# Side chains for a minibinder against a CoA-binding domain protein

The target is a CoA-binding domain-containing protein from Desulfovibrionales, possibly a single domain of it. Its binding site combines helices and loops, and the binder is a helical protein of 67 residues.

Target sequence: MIFDESMREALVEAKVIAIIGAKDKAGQPVNMVGTYLIDQGYTVIPVHPIRQNVWGLTTYKSIADIPVHVDIVNVFRASQYCSAHADEVLALKHKPKMFWMQSGIRSQEAGEKLAANGIAVVENKCIMVEHSRLGLENK

Starting binder: SREEELQQAIDVLLFRYIRKMRAAGKASPEKNEEFERELRRIAADFGLSVEEAKRRLEAAFKRFLRQ

Folding the sequences together gives this model.
Amino acid sequence: MIFDESMREALVEAKVIAIIGAKDKAGQPVNMVGTYLIDQGYTVIPVHPIRQNVWGLTTYKSIADIPVHVDIVNVFRASQYCSAHADEVLALKHKPKMFWMQSGIRSQEAGEKLAANGIAVVENKCIMVEHSRLGLENK
Amino acid sequence: SREEELQQAIDVLLFRYIRKMRAAGKASPEKNEEFERELRRIAADFGLSVEEAKRRLEAAFKRFLRQ
């Protein structure tokens, strides 16, 4: 379980958010979340094994390919893939502070190994909804 | 999975509804034909009754209003 103050602090301090499973097709939840975060001033880095130029941005096949430090890894992948993405995070030279599994996405395995390595874990929450609920949305 | 996608769709609808309420200066939901139509669409897409989809949206809204 994560506390509101911990989420608020991470969201206030973060500058770079990678989105695993990023797609820019209208009507998809990840598109609304990604464009929200861009509009809120985050540097958003889309990650997808096949898609390119998501939101007009350089899109990487893996978080391992990202050439800058990532503060939050936001995951829009089915729960069964989260443990593998946690392994990718743990292999990074500079690890993010937070691993965020979106609405309906949960992985005890991913959560346990990330927490064992000092990485905060969020599961089953929408980062857009929480950002707004925590009073961080600018107008 | 389908449940994961459903929860994501519900949270997006919740967010859109809350932004509309805030723009109008309201503290609670109002009936809106567009949002009811979208809720029916979500229910149909995921094989739920409209009543069940409504319960999920109401639960999400209550969590959002929690301090």

The binder's first helix runs from the target's Ser79 and Ser103 loops, past Pro29 and Met32, to Ser132 and Glu137. Its third helix meets the target's Val129 and Arg133. All structures and effects on binding described here are computed, not measured.

## The first helix and its surroundings

What does M21K do, given that the binder's Met21 has no steady contact with the target? Predicted binding is weaker, and the starting design stays. Lysine makes no lasting contact either, so the cause may lie within the binder, perhaps in lost hydrophobic packing.

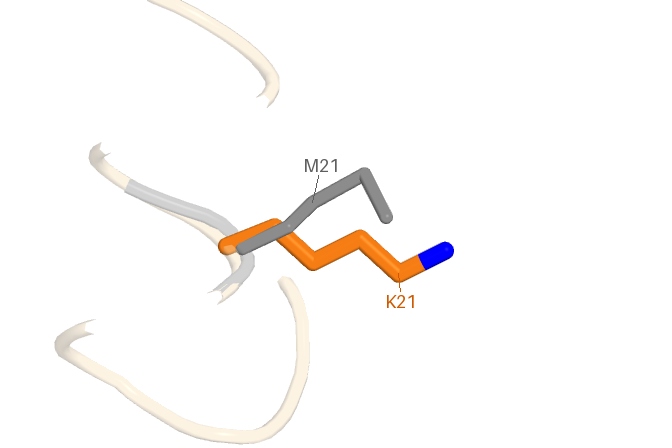
M21K, with no target residue near enough to draw; close-ups show old side chains in gray, new ones in orange and target residues in blue. Each close-up shows one of several predicted models, with close polar atoms joined by dashes; the description keeps to bonds found in a majority of the models.

How does E4K+Q8S+F15Q+F64A fare? The binder's Glu4 hydrogen-bonds to the target's Ser79, Gln8 to the Ser103 backbone, Phe15 lies against Tyr36, Met128, Val129 and Ser132, and Phe64 against Val129 and Arg133. The mutant is predicted to be very damaging and is dropped. It has no reliable modelled position. Reversing a charge, shortening a polar side chain and removing two rings could each contribute.

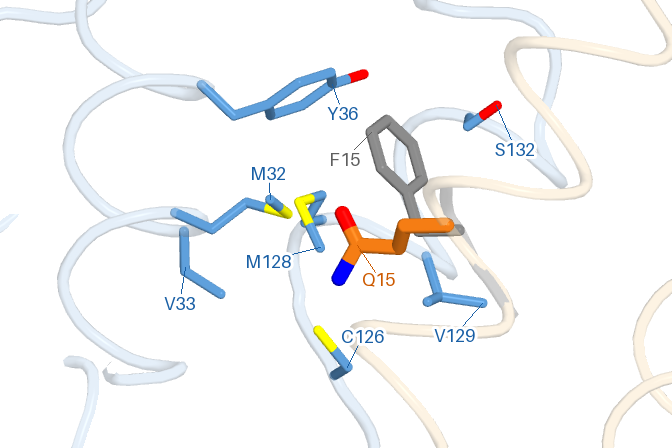
F15Q laid onto the earlier pose, near target residues including Tyr36, Met128 and Val129.

Does R19K matter to the salt bridge between the binder's Arg19 and the target's Glu137? The change is predicted to be tolerated, without gain, and is not kept. Lysine preserves the bridge, suggesting that either positive side chain serves, and the binder's Gln67 now touches the target's Arg133.

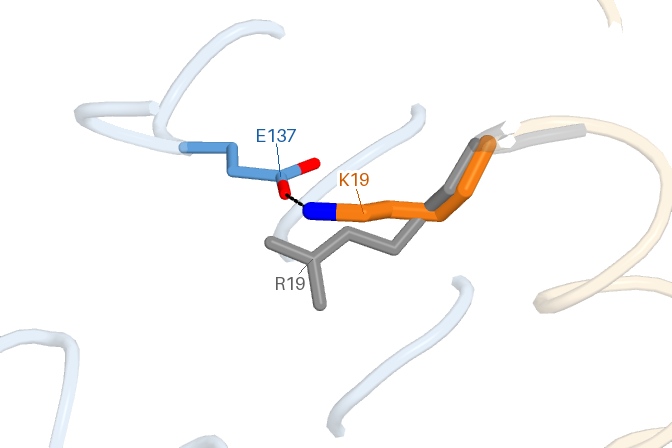
R19K beside the target's Glu137.

What follows from Q7Y+Q8V+F15Y+F64M? The binder's Gln7 rests on the target's Ser103 and Gly104, and Gln8 on Pro29, Phe76 and Ser103, while Phe15 and Phe64 share Val129. Predicted binding is far weaker, so the mutant is set aside. Its placement is uncertain. Valine cannot make Gln8's side-chain hydrogen bond, but no change can be blamed individually.

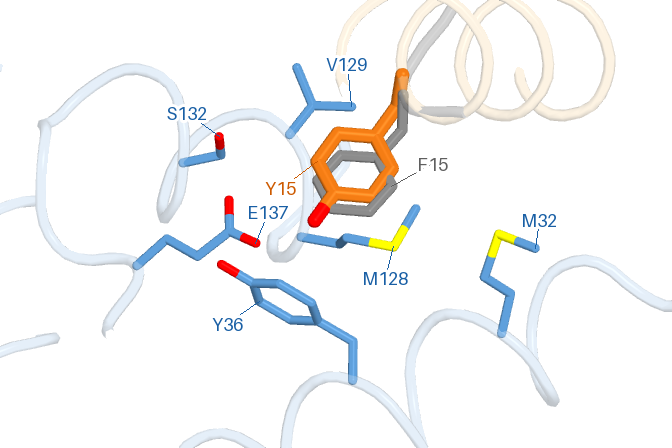
F15Y laid onto the earlier pose, near target residues including Met32, Tyr36 and Met128.

## The contacts around Ser79 and Ser103

What about E4D+Q8L+R22L+F64Q? Besides the binder's Glu4, Gln8 and Phe64, at the target's Ser79, Ser103 and Val129, this replaces Arg22, which bonds to Ser132 and pairs with Glu137. The predicted effect is strongly negative, and the starting design remains. No dependable complex emerges, possibly because leucines cannot replace polar bonds and aspartate has less reach than glutamate.

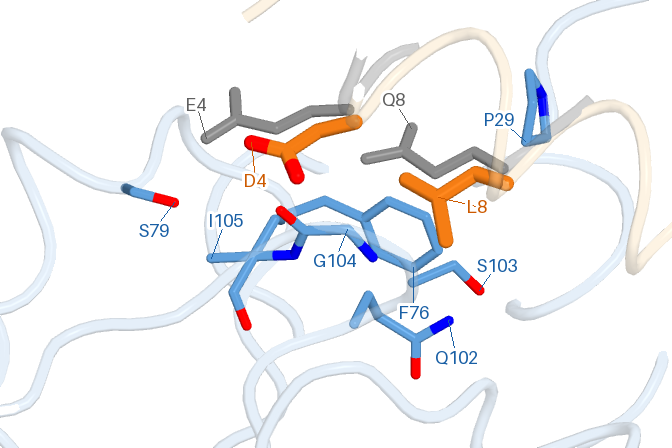
E4D and Q8L laid onto the earlier pose, near target residues including Phe76, Ser79 and Ser103.

What happens with E4N alone? The binder's Glu4 touches the target's Ala78, Gly104 and Ile105 and hydrogen-bonds to both the backbone and side chain of Ser79. The modelled interaction gets weaker, so Glu4 stays. Asparagine keeps Gly104 and Ile105 but loses Ala78 and Ser79, probably because it is shorter and, being neutral, a poorer hydrogen-bond acceptor.

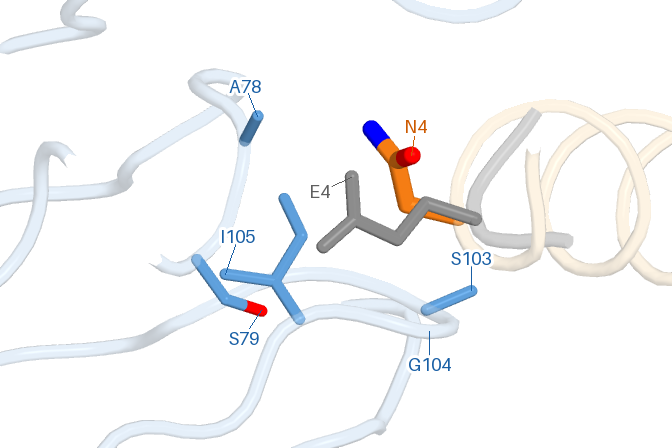
E4N among the target's Ala78, Ser79, Ser103, Gly104 and Ile105.

How does the binder respond to Q8E+A9G+D11T+F64W? Its Gln8 and Asp11 both hydrogen-bond to the target's Ser103, Ala9 grazes Pro29, and Phe64 covers Val129. The combination is predicted to diminish binding sharply and is discarded. The binding mode is unresolved. Glutamate lacks glutamine's hydrogen-bond donor, and glycine and threonine suit helices poorly, any of which might matter.

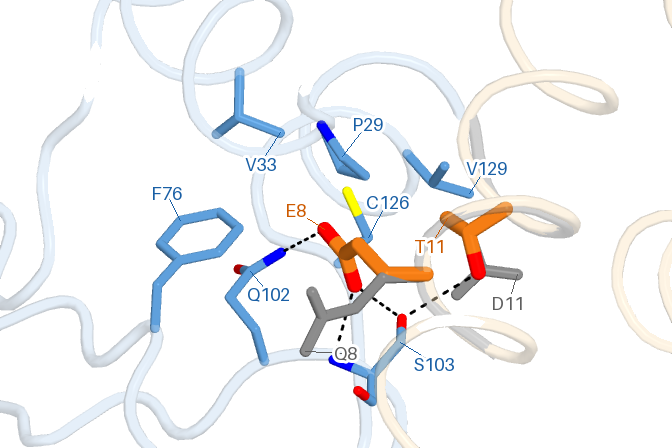
Q8E and D11T near target residues including Phe76, Ser103 and Cys126.

Where does S1L+Q7M+D11E+R22M lead? The binder's Ser1 just brushes the target's Ala78, Gln7 and Asp11 contact Ser103, and Arg22 engages Ser132 and Glu137. Predicted binding is much weaker, and these changes are left behind. No trustworthy arrangement is found. Methionine cannot reproduce Arg22's salt bridge, though its share of the loss is unknown.

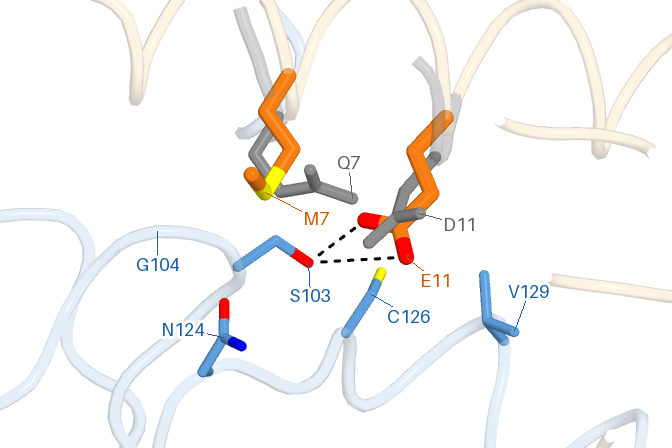
D11E and Q7M near target residues including Ser103, Gly104 and Cys126.

What is the effect of A9H+D11Q+R19K+F64Y? The binder's Ala9 hardly reaches the target's Pro29, Asp11 touches Ser103 and Cys126, Arg19 pairs with Glu137, and Phe64 meets Val129 and Arg133. The modelled interaction gets stronger, making this the best design so far, with all four changes carried forward.

His9 now rests against Pro29. Gln11 keeps its neighbours but loses the Ser103 hydrogen bond, Lys19 adds close contact to its salt bridge, and Tyr64 keeps the old ring's partners. Elsewhere, the binder's Gln7 gains a hydrogen bond to the Gly104 backbone and Glu4 leaves Ile105. Fuller coverage of Pro29 may help, but the credit cannot be divided; R19K alone was neutral.

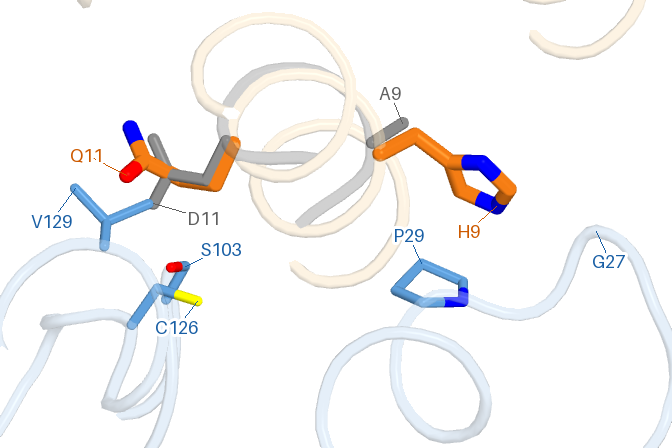
D11Q and A9H near target residues including Pro29, Ser103 and Cys126.

## The patch from Pro29 to Val129, and the helix behind

How does V12F fare where the binder's Val12 sits against the target's Pro29 and Met32? The change is predicted to be highly damaging, so valine stays. The binder can no longer be placed with confidence. Although the patch is hydrophobic, a phenyl ring is probably too bulky for the space.

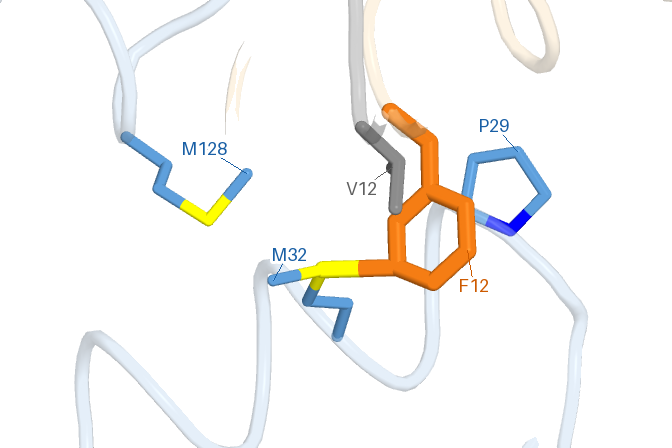
V12F beside the target's Pro29, Met32 and Met128.

What comes of F15M+R16F+R63Y+Y64I? The binder's Phe15 touches the target's Met32, Tyr36, Met128, Val129 and Ser132, Arg16 touches Met32, Arg63 has no steady partner, and Tyr64 meets Val129 and Arg133. The predicted effect is negative, and the mutant is not adopted.

Met15 loses Met32 and Tyr36, while Phe16 retains Met32 and Tyr63 skims Asn124 and Lys125. Ile64 keeps its partners and adds a backbone hydrogen bond to Arg133, and Gln11 reaches Val129. Losing the broad rings at 15 and 64 may outweigh these gains.

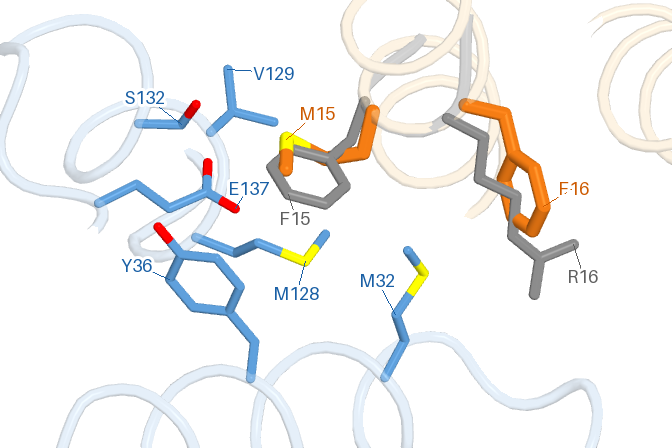
F15M and R16F near target residues including Met32, Tyr36 and Met128.

What does F35L do in the binder's second helix, where Phe35 has no steady target contact? It is predicted to boost binding and joins the best design so far. Leucine also stays off the target, so contacts do not explain the gain; the binder's helices may fit together better.

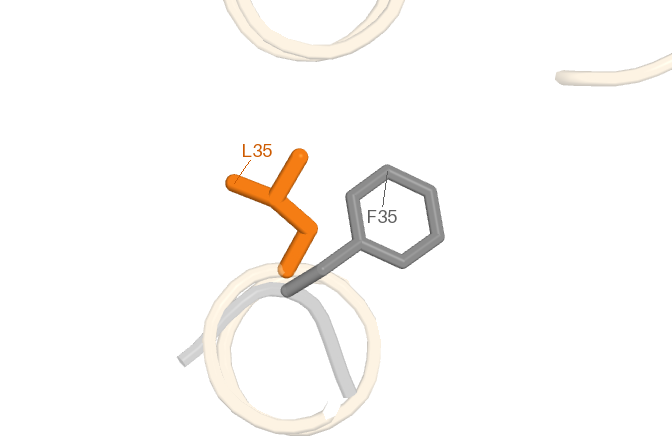
F35L, with no target residue near enough to draw.

## The Gly104 edge and positions away from the target

How much does Q7A matter, when the binder's Gln7 touches the target's Ser103 and hydrogen-bonds to the Gly104 backbone? Predicted binding is about the same, and Gln7 is retained. Alanine touches only Ser103, suggesting that the Gly104 bond adds little or that alanine's preference for helices compensates.

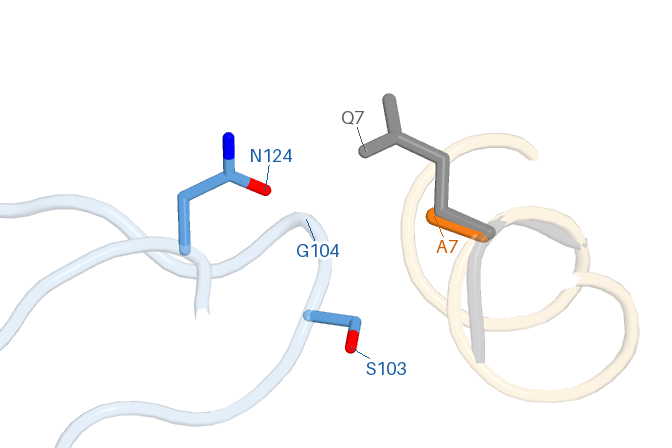
Q7A beside the target's Ser103, Gly104 and Asn124.

Does E58A register, given that Glu58 in the binder's third helix has no lasting target partner? The predicted effect is neutral, and the change is not kept. Alanine has no partner either, so this charge appears dispensable.

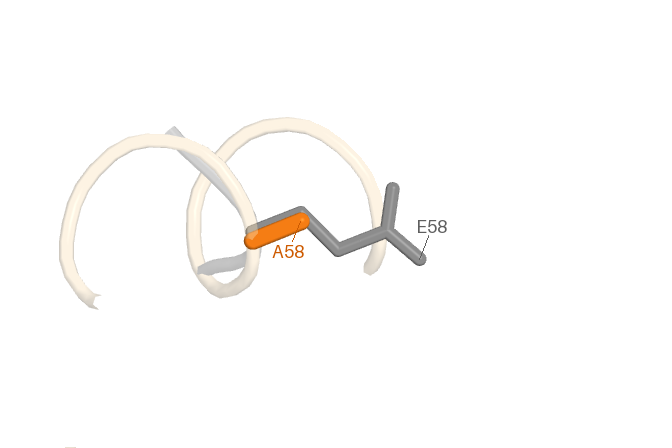
E58A, with no target residue within drawing range.

What about E34S, at a second-helix glutamate that also makes no steady target contact? The modelled interaction is essentially unchanged, and Glu34 stays. Serine likewise remains off the interface, probably leaving little to gain or lose.

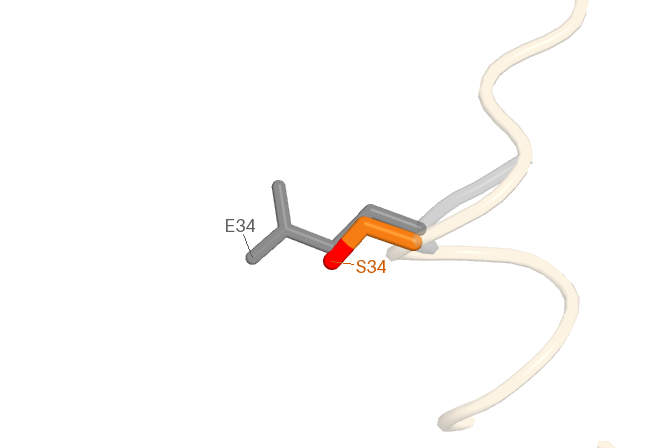
E34S, with no target residue close enough to show.

How does M21K behave in the best design so far, where Met21 still lacks a steady target contact? It is again predicted to diminish binding and is dropped. Lysine gains no contact, and the repeated result suggests that methionine supports the binder's own structure.

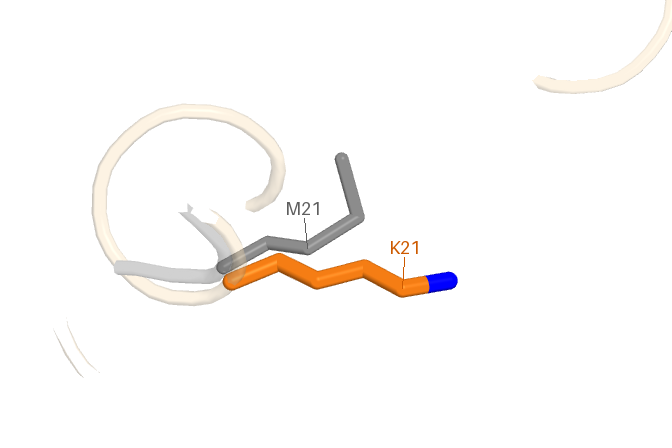
M21K, with no target residue nearby to draw.

## The polar contacts and the Arg133 side

What results from E4S+Q7P+Q8Y+R22F? The binder's Glu4, Gln7, Gln8 and Arg22 hydrogen-bond to the target's Ser79, Gly104, Ser103 and Ser132, respectively. Predicted binding is far weaker, and none of the changes is kept. The model gives no credible placement. Proline may disrupt the helix while the other changes disturb its polar anchors.

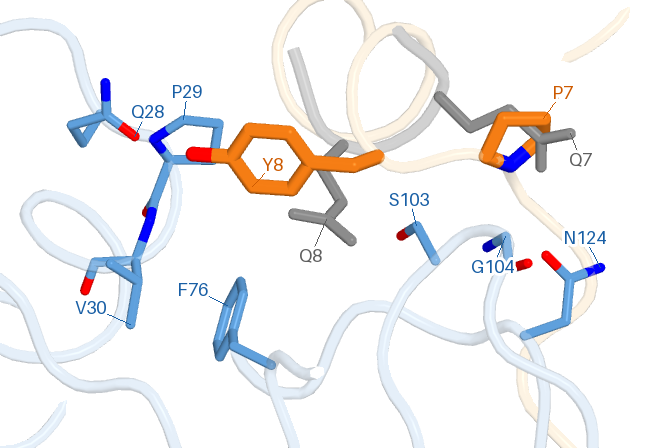
Q8Y and Q7P laid onto the earlier pose, near target residues including Pro29, Phe76 and Ser103.

What does Y64L do where the binder's Tyr64 lies against the target's Val129 and Arg133? The predicted effect is negative, so tyrosine remains. Leucine touches the same residues, so the contacts alone give no explanation. A flat ring may cover the valine and the arginine's long side chain better.

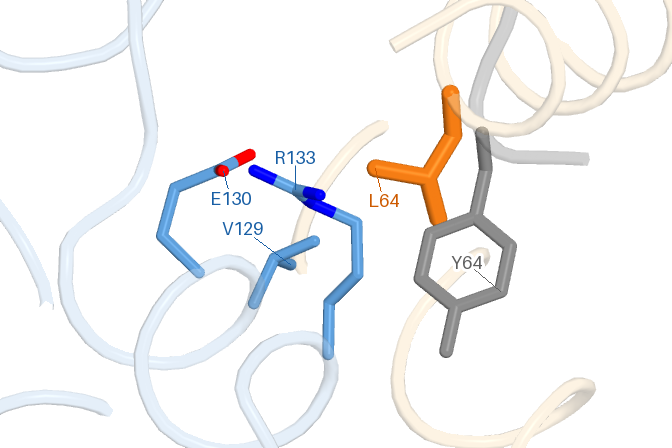
Y64L beside the target's Val129, Glu130 and Arg133.

Does K26R matter in a binder loop where Lys26 has no steady target contact? The change is predicted to be tolerated, with no benefit, and is not adopted. Arginine keeps the charge and likewise finds no partner.

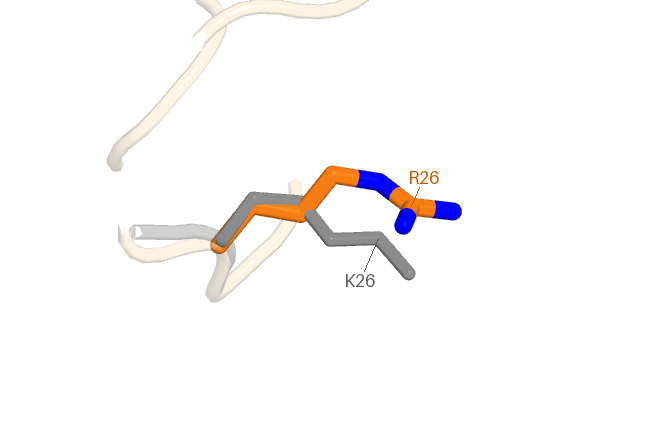
K26R, with no target residue close enough to draw.

## What this target wants

The best design overall carries A9H+D11Q+R19K+F35L+F64Y. Its predicted binding is far stronger than the starting design's, and its interface is modelled with confidence.

Final binder: SREEELQQHIQVLLFRYIKKMRAAGKASPEKNEELERELRRIAADFGLSVEEAKRRLEAAFKRYLRQ

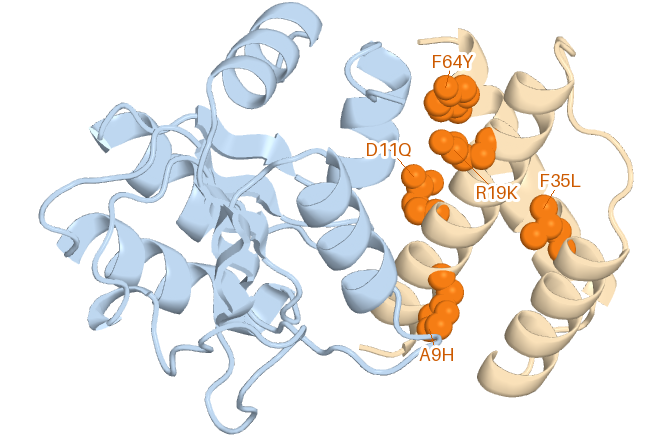
The final complex, with the target pale blue, the binder pale orange and side chains that differ from the start as orange spheres.

The predictions favor a first helix with polar ends and a hydrophobic middle. At one end, the binder's Glu4 supplies a long acceptor for the target's Ser79, and Gln8 bonds to the Ser103 backbone. In the middle, compact Val12 fits Pro29 and Met32, while Phe15 spans Tyr36, Met128, Val129 and Ser132. At the other end, lysine or arginine at 19 pairs with Glu137, and Arg22 bonds to Ser132. The third helix does best with an aromatic ring at 64, against Val129 and Arg133.

His9 against Pro29 and Gln11 against Ser103 and Cys126 are favored as part of a group. The roles of Gln8, Phe15 and Arg22 are likewise inferred only from contacts and combined changes. Away from the target, the predictions prefer Met21 and Leu35, while binder positions 7, 26, 34 and 58 accept the single changes tried.

The predictions argue against a short neutral side chain at 4, a bulky ring at 12, lysine at 21, leucine at 64, and replacing several hydrogen-bonding anchors at once.